Researcher: Which surface does the binder cover? The target is an HTH araC/xylS-type domain-containing protein from Acidobacteriota, possibly just one domain of it, and the binder is a 73-residue minibinder.

Target: MNKADSRDTADRLSAIVANSLDTQAKTQDLARQAYQSRTQFHRLFRIVVEETPGAMRRRLLLERAAYQLAHTGMSVTDVALDANYGSLEAFTRGFRKAFRISPSLYRRMRDPHFH

Starting binder: MEVTERQREEAERKGRELLRRLLPDVDLDDFVVVAQRSLYRPPSGKLLFWVIFRAKDDPGKQVYAVIVEVEAD

The predicted pose of the binder on its target:
Amino acid sequence: MNKADSRDTADRLSAIVANSLDTQAKTQDLARQAYQSRTQFHRLFRIVVEETPGAMRRRLLLERAAYQLAHTGMSVTDVALDANYGSLEAFTRGFRKAFRISPSLYRRMRDPHFH
Amino acid sequence: MEVTERQREEAERKGRELLRRLLPDVDLDDFVVVAQRSLYRPPSGKLLFWVIFRAKDDPGKQVYAVIVEVEAD
Repeated sequence: MNKADSRDTADRLSAIVANSLDTQAKTQDLARQAYQSRTQFHRLFRIVVEETPGAMRRRLLLERAAYQLAHTGMSVTDVALDANYGSLEAFTRGFRKAFRISPSLYRRMRDPHFH
Repeated sequence: MEVTERQREEAERKGRELLRRLLPDVDLDDFVVVAQRSLYRPPSGKLLFWVIFRAKDDPGKQVYAVIVEVEAD
């Protein structure tokens, strides 16, 4: 696979994951959309995207969570649930690990007096 | 997805502005700033960027990150 084909494949596979953020899609469902077996999907994804599908999905959900905290009226609890975290505590740890900024501080951007 | 140099520079500017507001005691001169396009598409239709702040004295260490919006075109 040459560089141009690898980049095109990475973009296609990444789009499949990015379009799944609102679903409970399983790996086999994502692999089917890519016309791959489950094993081939994971292998190819790691080779061309250099990240696992699950890791990419978790990262994109946290990026969306940051957007939601800054720009919407969603409660922090609802943002956490929307990001597929089982508790606010787990979300807070994951968010701080990614951003080094607490979700509550991040939410303050939405406060009109904060600007 | 291709990102223009203008869009990357705007993301970096917005990221610095946002970090300064969130963490006013942090000296931004201590960091190298890197902006990466997110594949998440917000409802606004704008581009979303992950803006990463890496310590100048340890460039492999990410210290902070923020998400900013940039006009598509």

Modeller: It covers a largely helical surface. The binder's third strand runs past target F99 and Y106, a loop lies against target E63 and Y67, and its first helix rests on target M109 and F114. Every structure and change in binding here is computed, not measured.

Researcher: Take L39Y/S44Y/Y64E. Binder L39 packs on target S14, binder S44 grazes target Y67, and binder Y64 lies against target R100. Does this undermine what the starting design does well?

Modeller: Yes, it is predicted to undermine it badly. Y39 hydrogen-bonds to target D11 and packs on S14 and L60, E64 forms a salt bridge with target R100, and Y44 finds no steady partner. Meanwhile, the binder's helix loses contacts with target L105, Y106 and F114. The new polar pairs may not repay that loss, but no single mutation can be blamed.

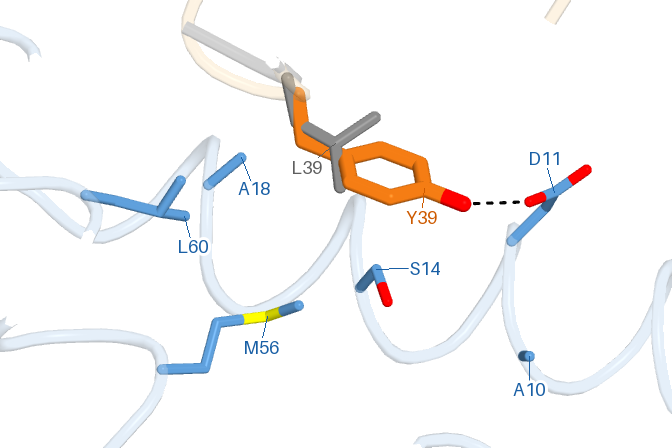
L39Y near target D11, S14 and L60, with the old side chain gray, the new one orange and target residues blue. These views use one predicted model apiece and draw its polar contacts as dashes; the text counts only contacts that most of the models share.

Researcher: Binder L18 packs on target M109, binder L19 brushes target I101, and binder V66 sits on target Y106. Does L18F/L19Y/V66I help or hurt?

Modeller: It hurts predicted binding. F18 and I66 keep the old partners and add target R110, while Y19 has no stable contact. Binder L22 again leaves target L105 and Y106, and binder R21 leaves target F114, so the added bulk may unseat the helix.

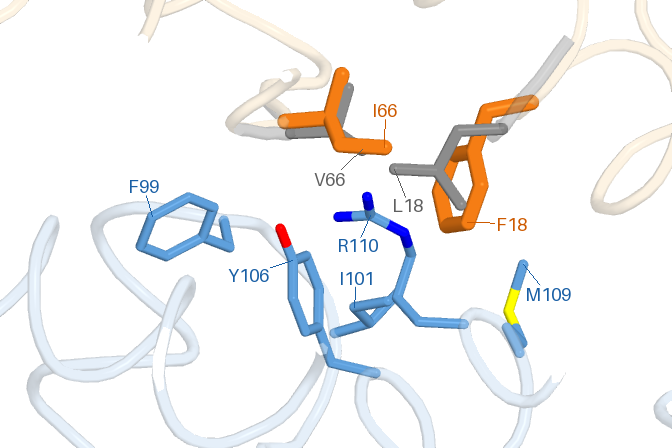
V66I and L18F beside target Y106, M109 and R110.

Researcher: Binder S38 hydrogen-bonds to target E63. Could S38K weaken the interaction?

Modeller: Yes, it likely weakens it greatly, and the model cannot place the binder with confidence. Lysine might seem a natural partner for glutamate, but it is much longer than serine and may not fit where the hydroxyl does.

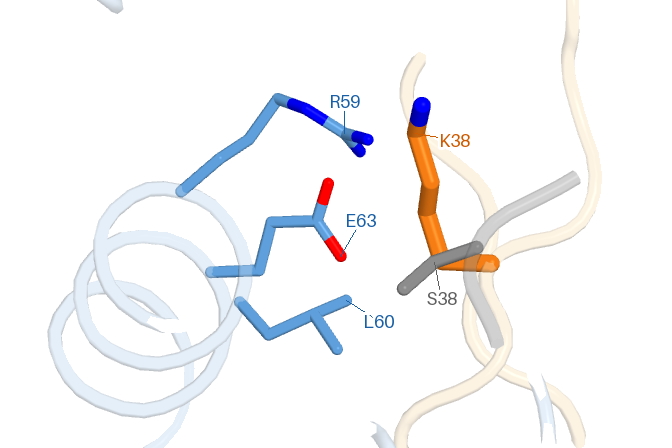
S38K with target R59, L60 and E63.

Researcher: Binder P42 touches target Y67, and binder V66 touches target Y106. Binder I67 packs on target E63, A66 and F99, with a backbone hydrogen bond to Y106. Is P42M/V66Y/I67W an improvement or a regression?

Modeller: A large predicted regression, with no reliable pose. Two big aromatics could crowd the strand off the target, though losing the proline could also loosen the loop.

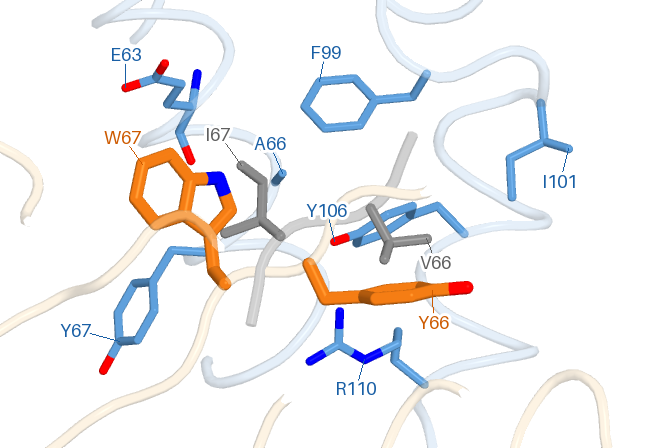
I67W and V66Y among target E63, A66, F99 and Y106.

Researcher: Does S38D/P43K/Y64F undermine the running best, still the starting design? Binder S38 bonds to target E63, binder P43 packs on target Y67, and binder Y64 on target R100.

Modeller: Yes, severely, according to the prediction, and the binding mode becomes uncertain. Aspartate would put a negative charge beside target E63, a plausible cause that cannot be separated from the other mutations.

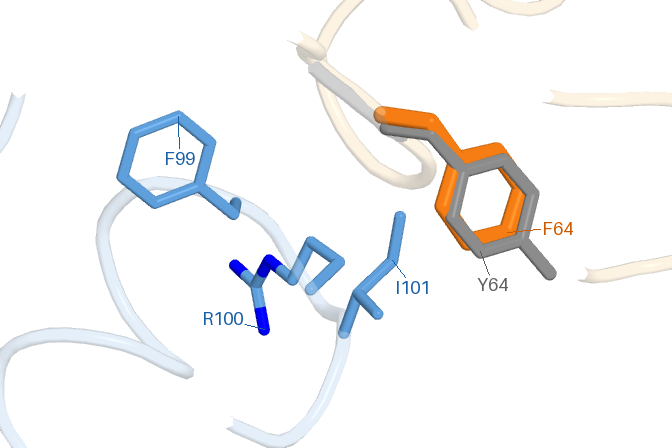
Y64F near target F99, R100 and I101, with the variant laid onto the earlier design's pose.

Researcher: Binder L18 rests on target M109, binder R21 on target F114 and H115, and binder E69 on target Y67. Does L18Q/R21I/E69G help or hurt?

Modeller: It is expected to hurt a great deal, and no dependable arrangement emerges. Glutamine makes a hydrophobic contact polar, isoleucine lacks arginine's reach, and glycine removes a side chain and tends to destabilize strands. Any of these could contribute.

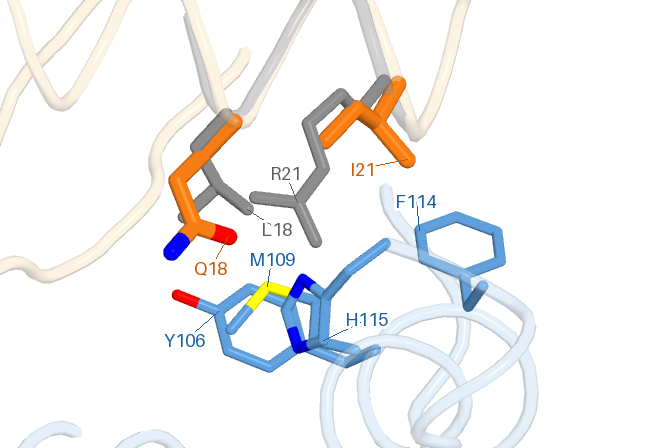
R21I and L18Q by target M109, F114 and H115, with the variant overlaid on the earlier design's pose.

Researcher: Could R21K/V63A/I67M weaken the interaction? Binder R21 meets target F114 and H115, binder V63 skims target F99 and R100, and binder I67 sits against target E63, A66 and F99.

Modeller: Unlikely; it should strengthen it, and this variant becomes the running best. K21 keeps only target F114, A63 remains peripheral, and M67 keeps isoleucine's partners and the backbone bond to target Y106. Binder Q62 gains a backbone hydrogen bond to target R100, while binder L22 loses target Y106. Flexible methionine may settle in more easily, but the contacts don't show which mutation matters.

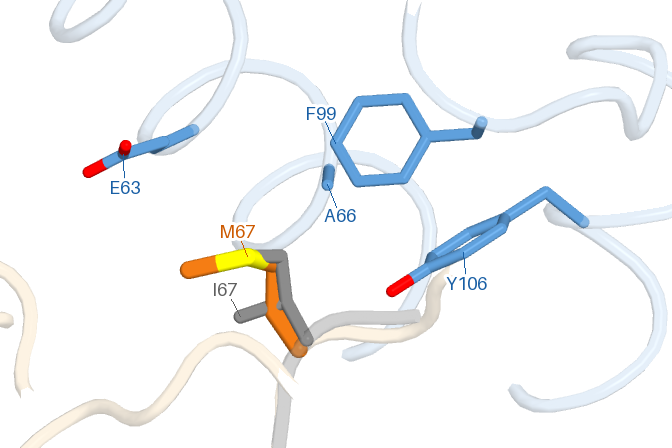
I67M against target E63, A66, F99 and Y106.

Researcher: Binder Q62 now hydrogen-bonds to the backbone of target R96, besides packing on R100 and bonding to it through its own backbone. Is Q62L an improvement or a regression over the running best?

Modeller: Neither; it is predicted to perform on par, so glutamine stays. L62 still packs on target R100 but makes neither hydrogen bond, which suggests those bonds add little.

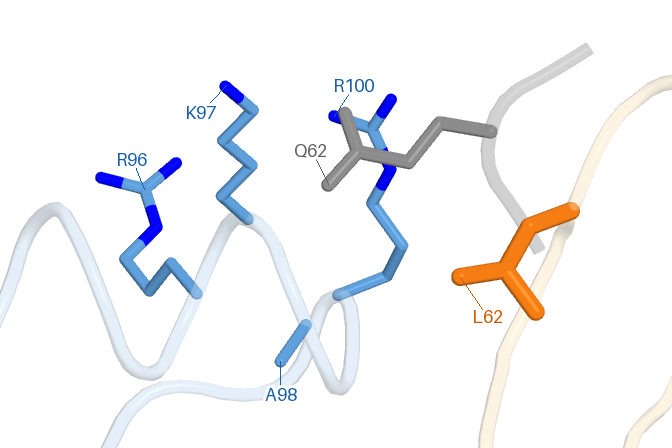
Q62L near target R96, A98 and R100.

Researcher: Binder L23 packs on target I101, and binder A63 lightly touches target A98, F99 and R100. Binder A65 packs on target F99 and pairs with it backbone to backbone. Does L23H/A63L/A65E undermine the running best?

Modeller: Yes, the predicted loss is large, and the binder has no convincing placement. Glutamate at 65 could bury a charge against target F99 and disrupt the pairing, although the more polar H23 and bulkier L63 are also suspects.

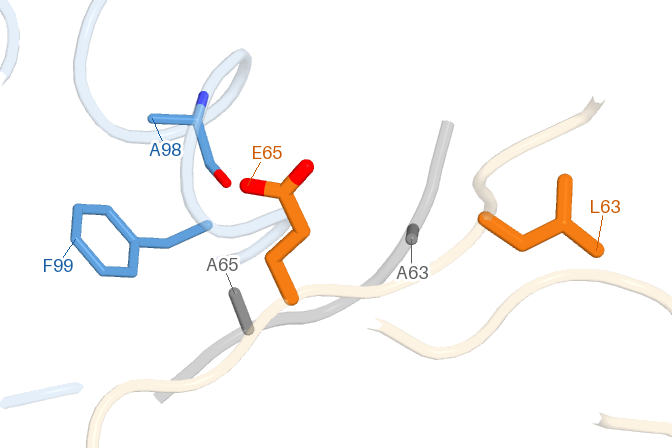
A65E and A63L beside target A98 and F99.

Researcher: Back to binder Q62, with its links to target R96 and R100. Does Q62S help or hurt?

Modeller: Neither, in the prediction, and it is not adopted. S62 keeps only the backbone bond to target R100. With both leucine and serine tolerated, this side chain seems to matter little.

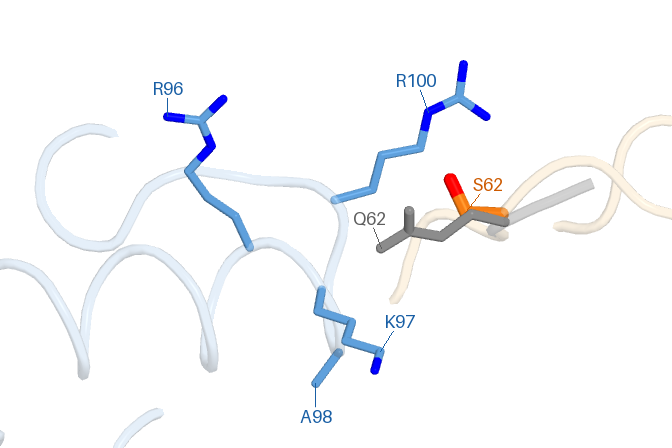
Q62S near target R96, A98 and R100.

Researcher: Could K21R/L39F/M67I weaken the interaction? In the running best, binder K21 touches target F114, binder L39 touches target M56, and binder M67 packs on target E63, A66 and F99.

Modeller: Unlikely; it should stay similar, and the running best stands. R21 only grazes target M109 and F114, I67 keeps methionine's contacts, and F39 spreads across target D11, S14 and M56. Either the two reversions cost little or phenylalanine offsets them.

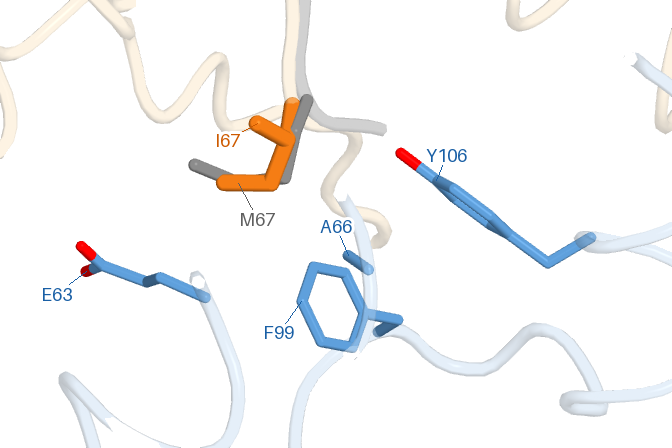
M67I against target E63, A66, F99 and Y106.

Researcher: Binder D30 sits in a loop with no steady target contact. Is D30A an improvement or a regression?

Modeller: Neither; computed binding is about level, so aspartate remains. Alanine makes no lasting contact either, as expected for a position away from the interface.

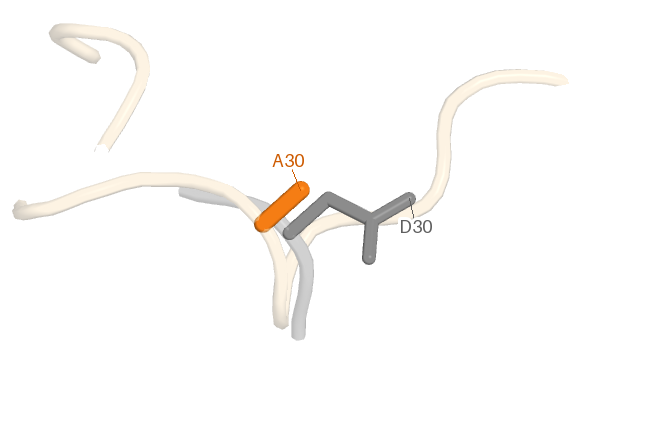
D30A, with no target residue close enough to be drawn.

Researcher: Binder M1 just reaches target D11, binder L19 brushes target I101, and binder E69 packs on target Y67. Does M1N/L19W/E69Q undermine the running best?

Modeller: Yes, it is predicted to undermine it. Q69 keeps target Y67 and adds a hydrogen bond to H71, but N1 and W19 have no steady partners. Binder L23 loses target I101, and binder Q62 loses its backbone bond to target R100. Both variants with an aromatic at 19 fare worse, so bulk there may disturb the helix, though neither isolates it.

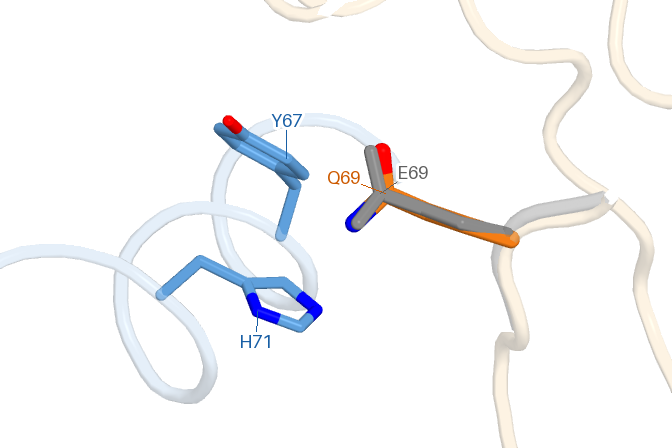
E69Q with target Y67 and H71.

Researcher: Binder E2 has no stable contact with the target. Does E2R help or hurt?

Modeller: Neither is predicted, and it is not carried forward. R2 also finds no partner, so the charge here probably matters little. Binder Q62's backbone bond to target R100 disappears again, this time without apparent cost.

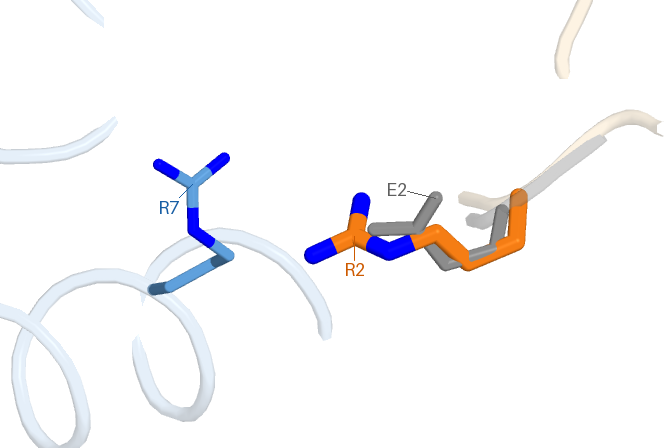
E2R near target R7.

Researcher: Could S38T weaken the interaction, given binder S38's hydrogen bond to target E63?

Modeller: Unlikely; it should stay about the same, and serine is retained. T38 preserves the bond and also packs on target E63. Set beside the lysine and aspartate variants, this suggests the site suits a small, neutral side chain with a hydroxyl.

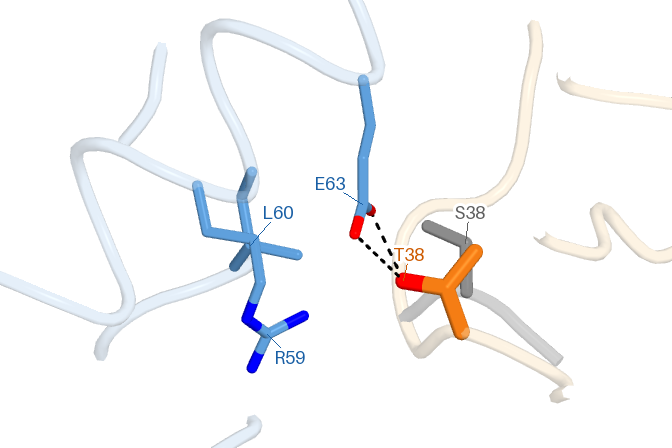
S38T with target R59, L60 and E63.

Researcher: Binder E69 lies against target Y67. Is E69I an improvement or a regression over the running best?

Modeller: A large predicted regression from this mutation alone, leaving no trustworthy pose. Glutamate and glutamine can both lie along the tyrosine and offer a polar tip to target H71. Branched, nonpolar isoleucine cannot do both, and neither could the earlier glycine, which may explain the loss.

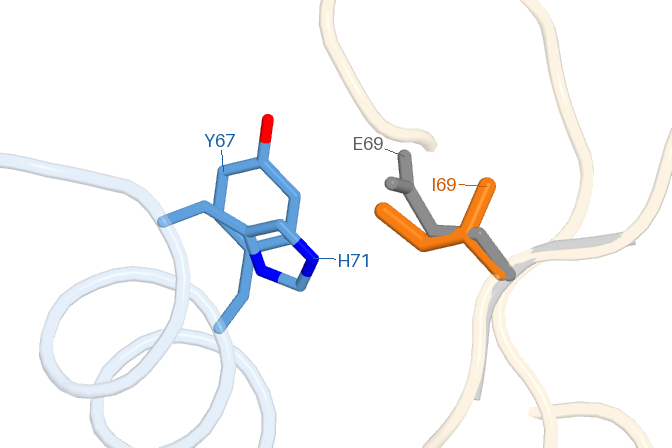
E69I near target Y67 and H71, with the variant laid onto the earlier design's pose.

Researcher: Binder L39 packs on target M56. Does L39W undermine what the running best does well?

Modeller: No, it is predicted to build on it, and this becomes the running best. W39 covers target D11, S14, A15, M56 and L60, so its broad ring probably fills a patch between helices that leucine only partly occupies. Phenylalanine and tyrosine reach some of that patch, but their accompanying mutations obscure their own effects.

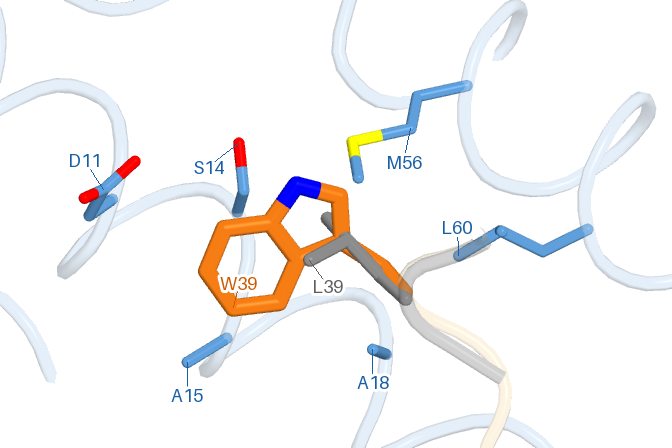
L39W among target D11, S14, A15, M56 and L60.

Researcher: Which design is best overall?

Modeller: The one carrying R21K/L39W/V63A/I67M. Its modelled interface is confident, and its predicted binding is far better than the starting design's.

Final binder: MEVTERQREEAERKGRELLRKLLPDVDLDDFVVVAQRSWYRPPSGKLLFWVIFRAKDDPGKQAYAVMVEVEAD

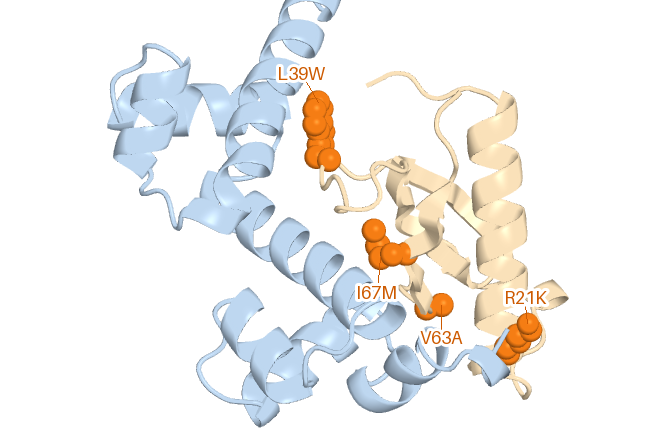
The whole final complex, with the target pale blue, the binder pale orange and side chains that differ from the start as orange spheres.

Researcher: So what does this target want from a binder?

Modeller: The predictions favor tryptophan at binder 39, spanning target S14, A15, M56 and L60, next to serine or threonine at 38 for target E63. They favor keeping glutamate at binder 69, against target Y67 and H71. The strand should keep its backbone bonds to target F99 and Y106, apparently with a small residue at binder 65 and methionine or isoleucine at 67.

The best design also retains binder L18, L22 and L23 on the hydrophobic patch of target I101, L105, M109 and F114. Binder Y40, P42 and P43 surround target Y67, binder W50 lies on target E63 and F99, and binder Y64 on target R100, though none is varied alone. Binder positions 2, 30 and 62 look tolerant.

The predictions most clearly disfavor lysine at binder 38 and isoleucine at 69. With less certainty, since these come in combinations, they disfavor acids at binder 38 or 65 and aromatics at 19, 66 or 67. They also argue against gaining a hydrogen bond or salt bridge at the expense of existing packing.